Interviewer: The target is the SGF29 C-terminal domain-containing protein from Giardia.

Target sequence: MQKGQSVVAYVKVPYDDEMCWILANLIEVESTDGTCVVEDIVEEQPNMKRESYRVSSKHVVKFPQRGAEYKAGDRVLAVWYETNTQNWTSILYPATVLQAYPSTSIPSSVVVKLRYDGDPKISYINALWVIAAPEL

Starting nanobody, numbered sequentially like the target: EVQLVESGGGVVQPGGSLRLSCAASGSISGISITAWYRQAPGKQRELVALILPFGITDSADSVKGRFTISRVNAKDTVYLQMNSLRPEDTALYYCYMYKNTGYDAKEYWGQGTLVTVSS

Structure prediction before any mutation:
Amino acid sequence: MQKGQSVVAYVKVPYDDEMCWILANLIEVESTDGTCVVEDIVEEQPNMKRESYRVSSKHVVKFPQRGAEYKAGDRVLAVWYETNTQNWTSILYPATVLQAYPSTSIPSSVVVKLRYDGDPKISYINALWVIAAPEL
Amino acid sequence: EVQLVESGGGVVQPGGSLRLSCAASGSISGISITAWYRQAPGKQRELVALILPFGITDSADSVKGRFTISRVNAKDTVYLQMNSLRPEDTALYYCYMYKNTGYDAKEYWGQGTLVTVSS
Repeated sequence: MQKGQSVVAYVKVPYDDEMCWILANLIEVESTDGTCVVEDIVEEQPNMKRESYRVSSKHVVKFPQRGAEYKAGDRVLAVWYETNTQNWTSILYPATVLQAYPSTSIPSSVVVKLRYDGDPKISYINALWVIAAPEL
Repeated sequence: EVQLVESGGGVVQPGGSLRLSCAASGSISGISITAWYRQAPGKQRELVALILPFGITDSADSVKGRFTISRVNAKDTVYLQMNSLRPEDTALYYCYMYKNTGYDAKEYWGQGTLVTVSS
């Protein structure tokens, strides 16, 4: 991975007790102690400093995962679309793939059918918003 | 609904340049992913370049450093600047846009514009 690369990183945000997976930029590549530094891809307010996190490099994944293929049962993280605000979240949420279209399939859809954990409804989301769930 | 029309394809010599355009019309509010795909004869369709929110762009390894995707602020026109063209880049190039509509999704494909790179 290169400095400036878009990534998904497992971080503890300052205002929450729980760890979450966020969209970020890699600002320091892996150092000898097995950590790297990421910067939140979203600033809270204009001209405010974006939060930076030192994280295990094992908890950083290149984003997007171009050409990734999914199958039913795969555990993934996916970006959520919030209909009330009409915005995509920069946080990714765990889900299970129900159906996807590998690169060899017809029709030409690149949309993944999945269900987010805890959501009774099925979601359809572009594969570019999806990564395989990393092991923690 | 959204309709996509590609233009800018044509015949060019190796090492040449082309700029493809994708004009979107209709209800373009909520388009969050724009991409260029290509399909060469006898081959599978492949992703060429993409642009997402949050300033994220990417391109296939085969075109990295040669092709650049960009868009204007209104999201109604997207460009693919293709430099240092090679015969292997010969393909039908498709514009693709994606819009989420809650739990469902809408995908939009253009009809394609042909690029031929020949010596």

Designer: All structures and binding outcomes here are computer predictions, not measurements.

Interviewer: Is the design with valine in place of Ile56 and lysine in place of Tyr96 predicted to be a poorer binder than the start?

Designer: Yes, it is predicted to be poorer, so the start remains the reference. In CDR2, the shorter valine keeps the target's Ser6 and Phe63 but misses Ile41. In CDR3, lysine gives up tyrosine's packing on the target's Val110 and hydrogen bond to Asn126. Either loss could matter.

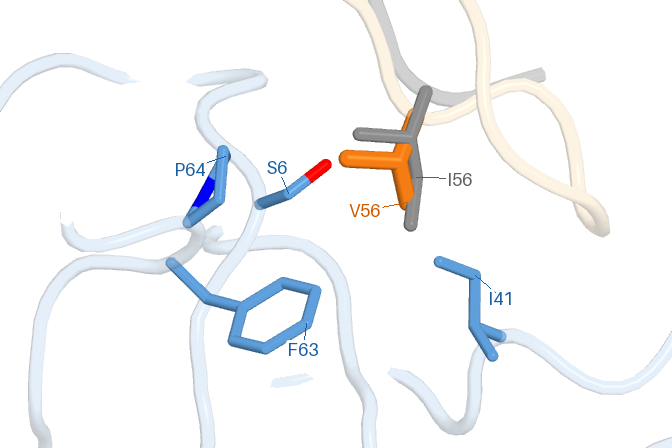
Valine in place of Ile56 by target Ser6, Ile41 and Phe63, with the old side chain gray, the new orange and target residues blue. Each close-up shows one of several predicted models, with close polar atoms joined by dashes; the text goes by what most predictions agree on, which may be fewer bonds.

Interviewer: With glutamine in place of Leu50 and tyrosine in place of Ile56, is predicted binding weaker or stronger?

Designer: Much weaker, the prediction suggests, with no reliable placement on the target. Leu50, in CDR2, lies against the target's Pro64, Arg66 and Leu128. Glutamine may be too polar there, or tyrosine too bulky at 56.

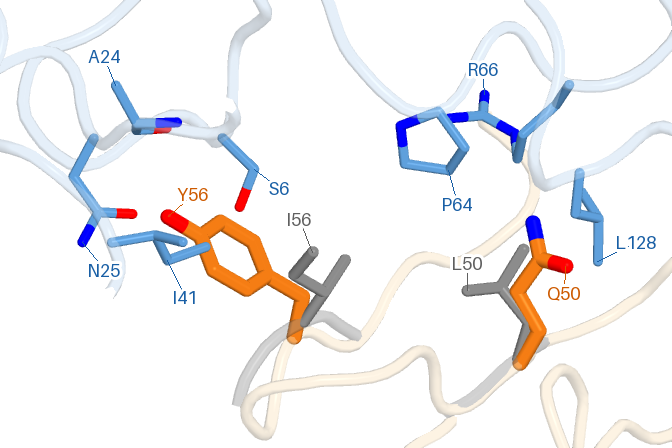
Glutamine in place of Leu50 and tyrosine in place of Ile56, laid onto the earlier pose near target Ile41, Pro64 and Leu128.

Interviewer: How does tyrosine in place of both Leu50 and Ser59 change modelled binding?

Designer: It sharply erodes predicted binding. Tyr50 keeps the target's Pro64 and Leu128 but loses Arg66, and position 59 loses its backbone hydrogen bond to that arginine. I suspect the looser hold on Arg66 outweighs new hydrogen bonds elsewhere.

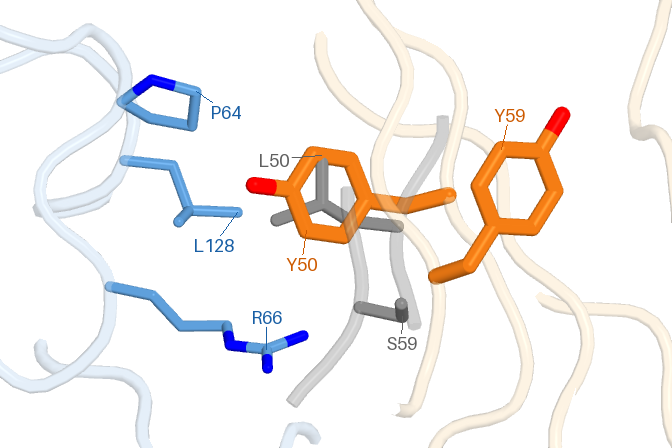
Tyrosine in place of Leu50 and Ser59, with target Pro64, Arg66 and Leu128.

Interviewer: Tyrosine in place of Phe54 and methionine in place of Tyr103: beneficial, detrimental or neutral?

Designer: Beneficial in the prediction, and this becomes the reference. Tyr54, in CDR2, keeps the ring's contacts with the target's Leu23, Ile41, Val42 and Ser90, and adds a hydrogen bond to the Trp88 backbone. Met103, in CDR3, gives up tyrosine's hydrogen bonds and rests only on the target's Tyr124, while framework Tyr37 gains bonds to the target's Ser108. The credit can't be divided.

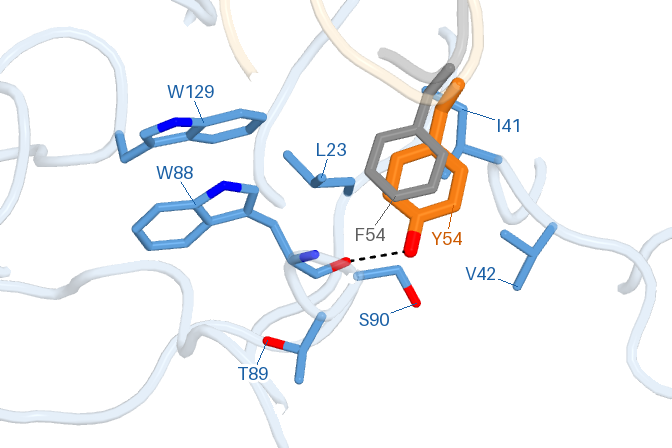
Tyrosine in place of Phe54 among target Leu23, Ile41, Val42 and Trp88.

Interviewer: Is phenylalanine in place of Tyr96 expected to make a poorer binder?

Designer: No, an equivalent one is predicted, and the reference stays. Tyr96 now hydrogen-bonds to the target's Ser108. Phenylalanine loses those bonds but still touches Ile106, suggesting the hydroxyl is dispensable.

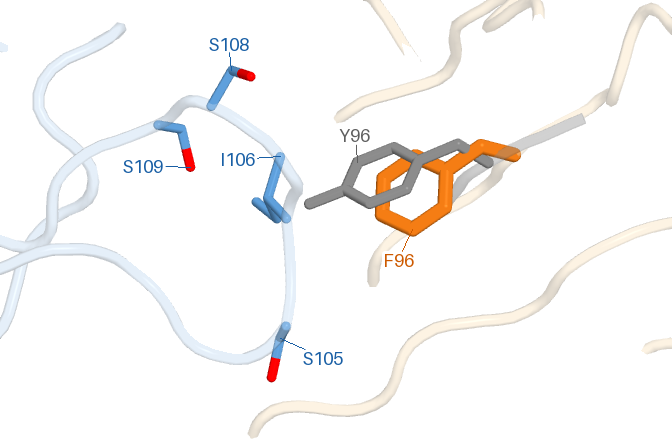
Phenylalanine in place of Tyr96 near target Ile106 and Ser108.

Interviewer: Would leucine in place of Asn100 make predicted binding weaker or stronger?

Designer: Weaker, as modelled. This CDR3 residue leaves the target's Trp88 for Tyr124 and Ile125, and the binder's framework loses contact with the target's Pro107. A polar side chain may seat the loop better.

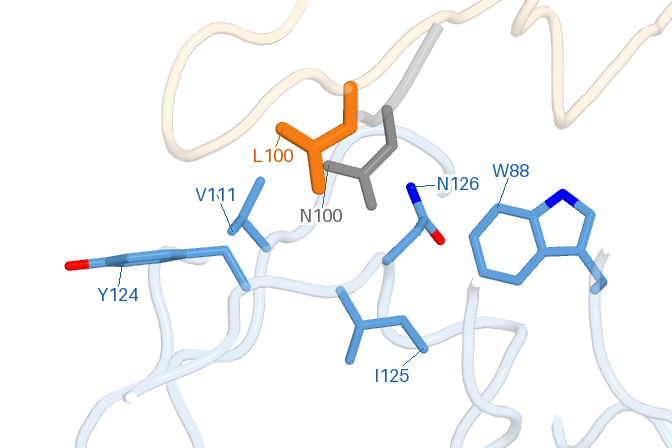
Leucine in place of Asn100 near target Trp88, Tyr124 and Ile125.

Interviewer: What does leucine in place of Pro53 do to computed binding?

Designer: It boosts predicted binding and is carried forward. Proline, in CDR2, touches only the target's Trp129, whereas leucine also reaches Trp88. A longer hydrophobic side chain plausibly covers these aromatic rings better.

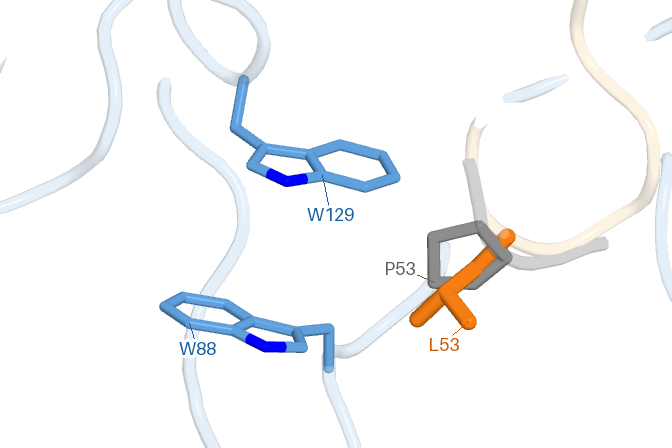
Leucine in place of Pro53 beside target Trp88 and Trp129.

Interviewer: Which label fits serine in place of Asp58 with phenylalanine in place of Tyr98?

Designer: Strongly detrimental, as modelled. In CDR2, serine reduces a salt bridge with the target's Arg66 to a hydrogen bond. Phe98, in CDR3, adds contact with the target's Val110 and Val111, but the binder's Tyr37 and Tyr96 lose hydrogen bonds to Ser108.

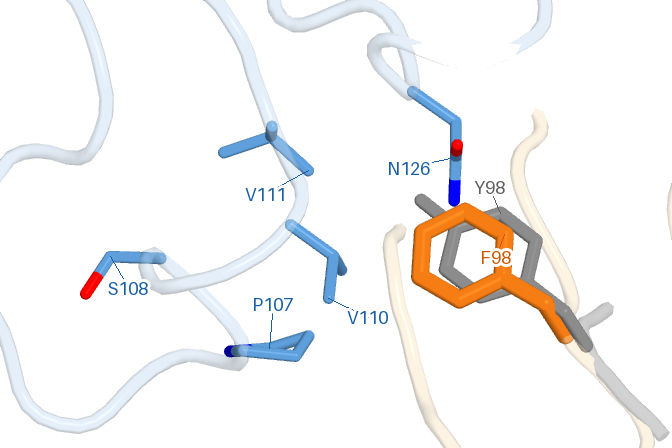
Phenylalanine in place of Tyr98 near target Val110, Val111 and Asn126.

Interviewer: Is predicted binding poorer with phenylalanine in place of Ile56 and methionine in place of Asn100?

Designer: Yes, far poorer by prediction, with no dependable bound arrangement. Ile56 nestles among the target's Ser6, Leu23, Ile41 and Phe63, where a ring may not fit. Methionine also removes the polar amide beside the target's Trp88, so the cause is uncertain.

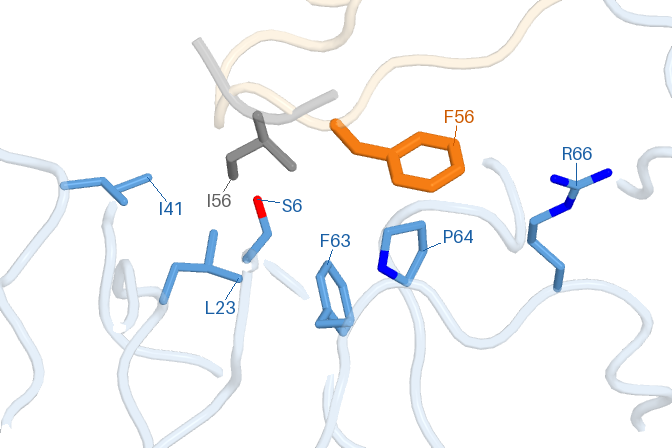
Phenylalanine in place of Ile56 near target Ser6, Leu23, Ile41 and Phe63.

Interviewer: Would phenylalanine in place of Tyr98, alone, give weaker or stronger predicted binding?

Designer: It is expected to be weaker. The ring keeps the target's Asn126 and gains Val111, but its neighbours again lose hydrogen bonds to Ser108. Tyr98's hydroxyl has no bond to the target in the reference, so its role may be indirect. The steeper drop with Ser58 included suggests that Asp58 matters too.

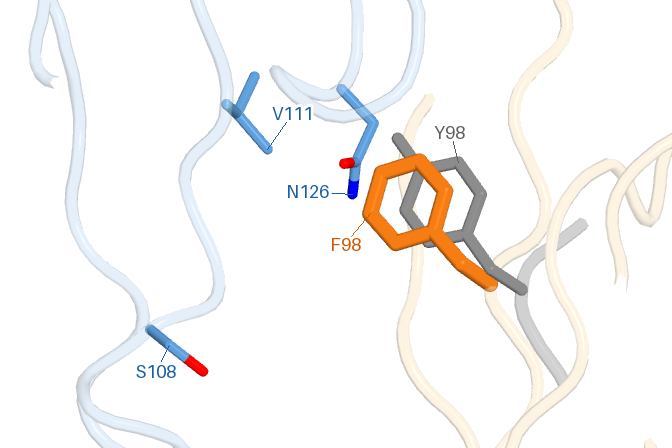
Phenylalanine in place of Tyr98 with target Ser108, Val111 and Asn126.

Interviewer: How do threonine in place of Ser32 and glutamine in place of Asn100 affect modelled binding?

Designer: They boost predicted binding, giving a new reference. Thr32, in CDR1, touches the target's Trp88 as well as Trp129, though Leu53 lets go of Trp88. Gln100 stays against Trp88, bonds to it through its own backbone, and hydrogen-bonds to the target's Tyr124 backbone. Both the extra methyl and the longer amide could help.

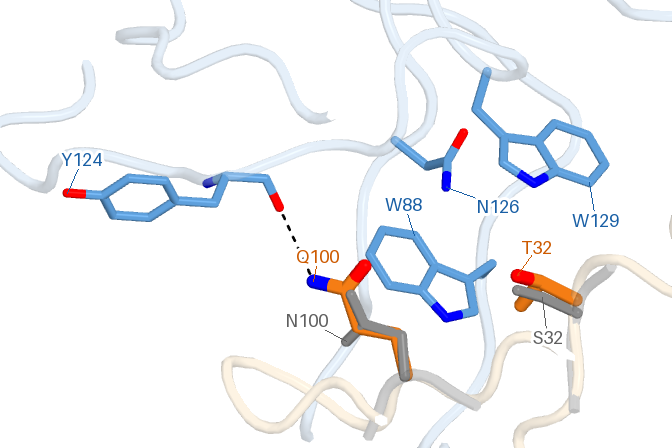
Threonine in place of Ser32 and glutamine in place of Asn100, with target Trp88, Tyr124 and Trp129.

Interviewer: What label would you give histidine in place of Tyr54 with phenylalanine in place of Gln100?

Designer: Strongly detrimental in the prediction, which finds no trustworthy pose. Histidine is smaller and more polar, perhaps ill suited to the target's Leu23, Ile41 and Val42. Phenylalanine's side chain cannot bond to the target's Tyr124 backbone.

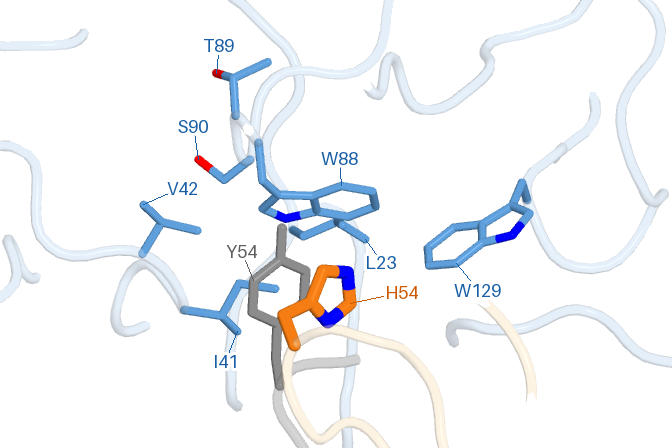
Histidine in place of Tyr54 near target Leu23, Ile41 and Val42.

Interviewer: Are isoleucine in place of Leu53 and aspartate in place of Glu107 predicted to make a poorer binder?

Designer: Yes, a poorer one is expected. Isoleucine branches closer to the backbone and only grazes the target's Trp129 and Trp88. In CDR3, the shorter Asp107 trades packing on the target's Ser109 for a hydrogen bond to Ser105. Either may have lost useful reach.

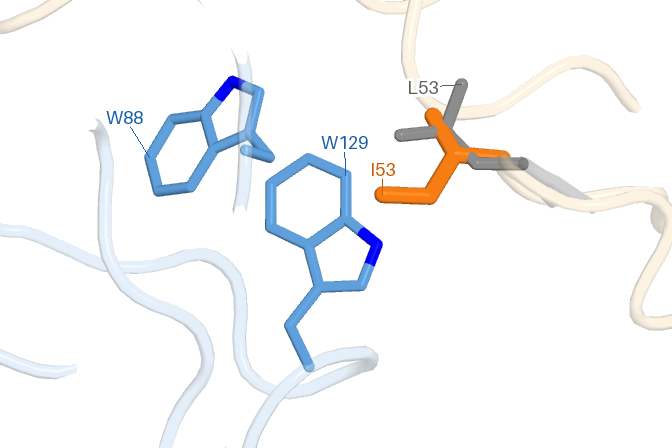
Isoleucine in place of Leu53 beside target Trp88 and Trp129.

Interviewer: Is computed binding weaker or stronger with phenylalanine in place of Tyr54 and glutamate in place of Gln100?

Designer: Weaker, by prediction. Phe54 keeps its hydrophobic neighbours but loses the hydrogen bond to the target's Trp88 backbone. Glu100 swaps the bond to the target's Tyr124 for bonds to Asn126 and Trp129. With contacts both gained and lost, the reason is unclear.

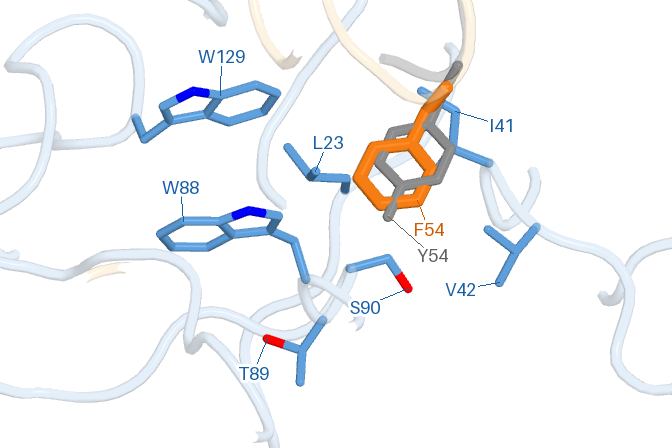
Phenylalanine in place of Tyr54 among target Leu23, Ile41, Val42 and Trp88.

Interviewer: How is glutamate in place of Asp58 expected to change binding?

Designer: It severely erodes predicted binding. The charge is unchanged, but the longer side chain pairs with the target's Lys62 instead of Arg66, and framework contacts with the target's Pro107 disappear. Length evidently matters as well as charge.

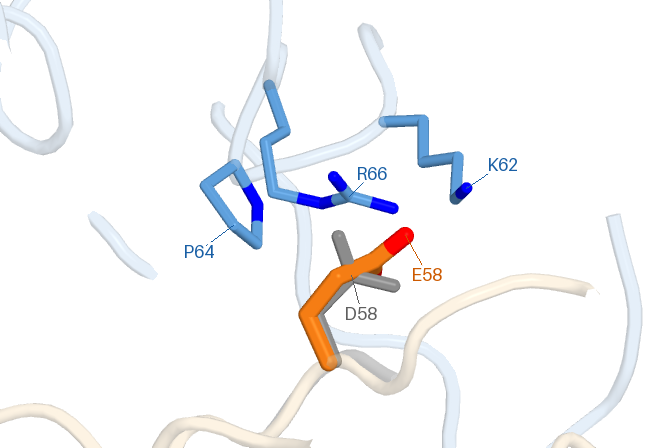
Glutamate in place of Asp58 with target Lys62, Pro64 and Arg66.

Interviewer: Choose a label for tryptophan in place of Thr32 with methionine in place of Gln100.

Designer: Strongly detrimental, as computed. Trp32 keeps both target tryptophans and adds Val79, but Met100 loses the hydrogen bonds to the target's Trp88 and Tyr124. The binder's Lys64 also approaches the target's like-charged Lys62. Added bulk apparently fails to compensate.

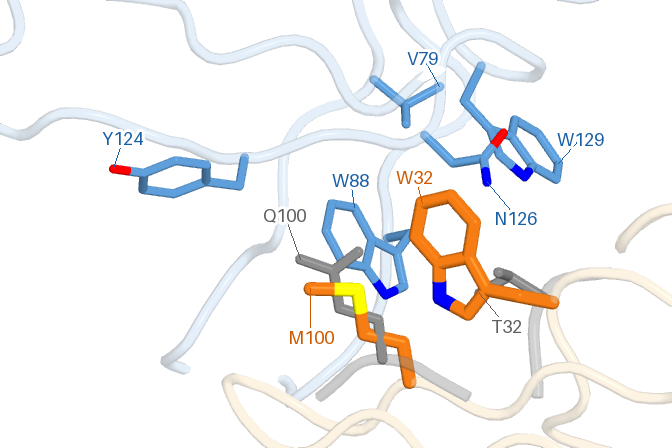
Tryptophan in place of Thr32 and methionine in place of Gln100, near target Val79, Trp88 and Trp129.

Interviewer: Is the design with isoleucine in place of Thr57 and histidine in place of Tyr96 modelled as a poorer binder?

Designer: No, it is predicted to be equivalent, so the reference stands. Either residue at 57, in CDR2, just brushes the target's Pro64. His96 keeps packing and a hydrogen bond with the target's Ser108, consistent with this position accepting various rings.

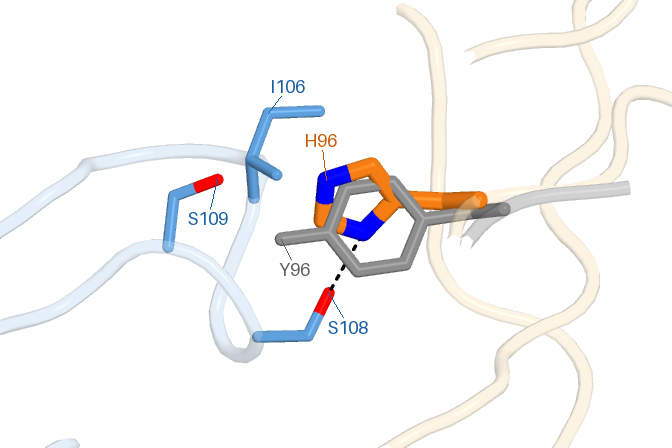
Histidine in place of Tyr96 near target Ile106, Ser108 and Ser109.

Interviewer: Which design is best overall?

Designer: The one carrying Thr32, Leu53, Tyr54, Gln100 and Met103, predicted to bind far better than the start, with a confidently modelled interface.

Its sequence: EVQLVESGGGVVQPGGSLRLSCAASGSISGITITAWYRQAPGKQRELVALILLYGITDSADSVKGRFTISRVNAKDTVYLQMNSLRPEDTALYYCYMYKQTGMDAKEYWGQGTLVTVSS

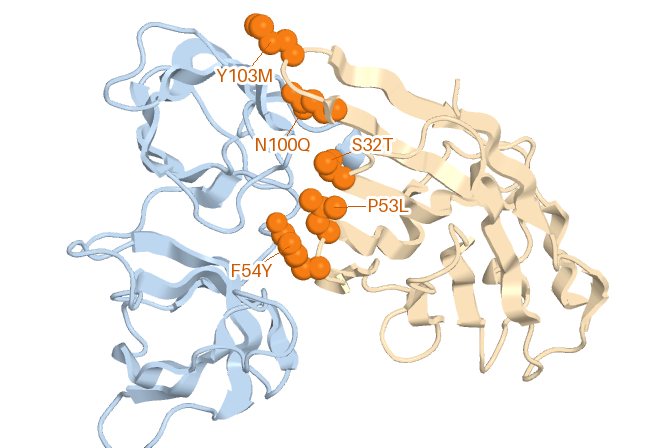
The final complex, target pale blue and binder pale orange, with side chains that differ from the start as orange spheres.

Interviewer: What does this target want from a binder?

Designer: The predictions favor a largely hydrophobic CDR2: leucine at 50 against the target's Leu128, leucine at 53 against Trp129, and tyrosine at 54 with isoleucine at 56 around Leu23 and Ile41. They favor aspartate at 58, paired with the target's Arg66, and small Thr32 with polar Gln100 beside the target's Trp88. Tyr98 is worth keeping against the target's Asn126, as is Tyr37 against Ile106 through Ser108, while 96 accepts several aromatic rings.

They disfavor glutamate or serine at 58, phenylalanine at 98 and hydrophobic residues at 100. Rings at 32, 50 or 56 also fare badly, though that evidence comes only from paired replacements.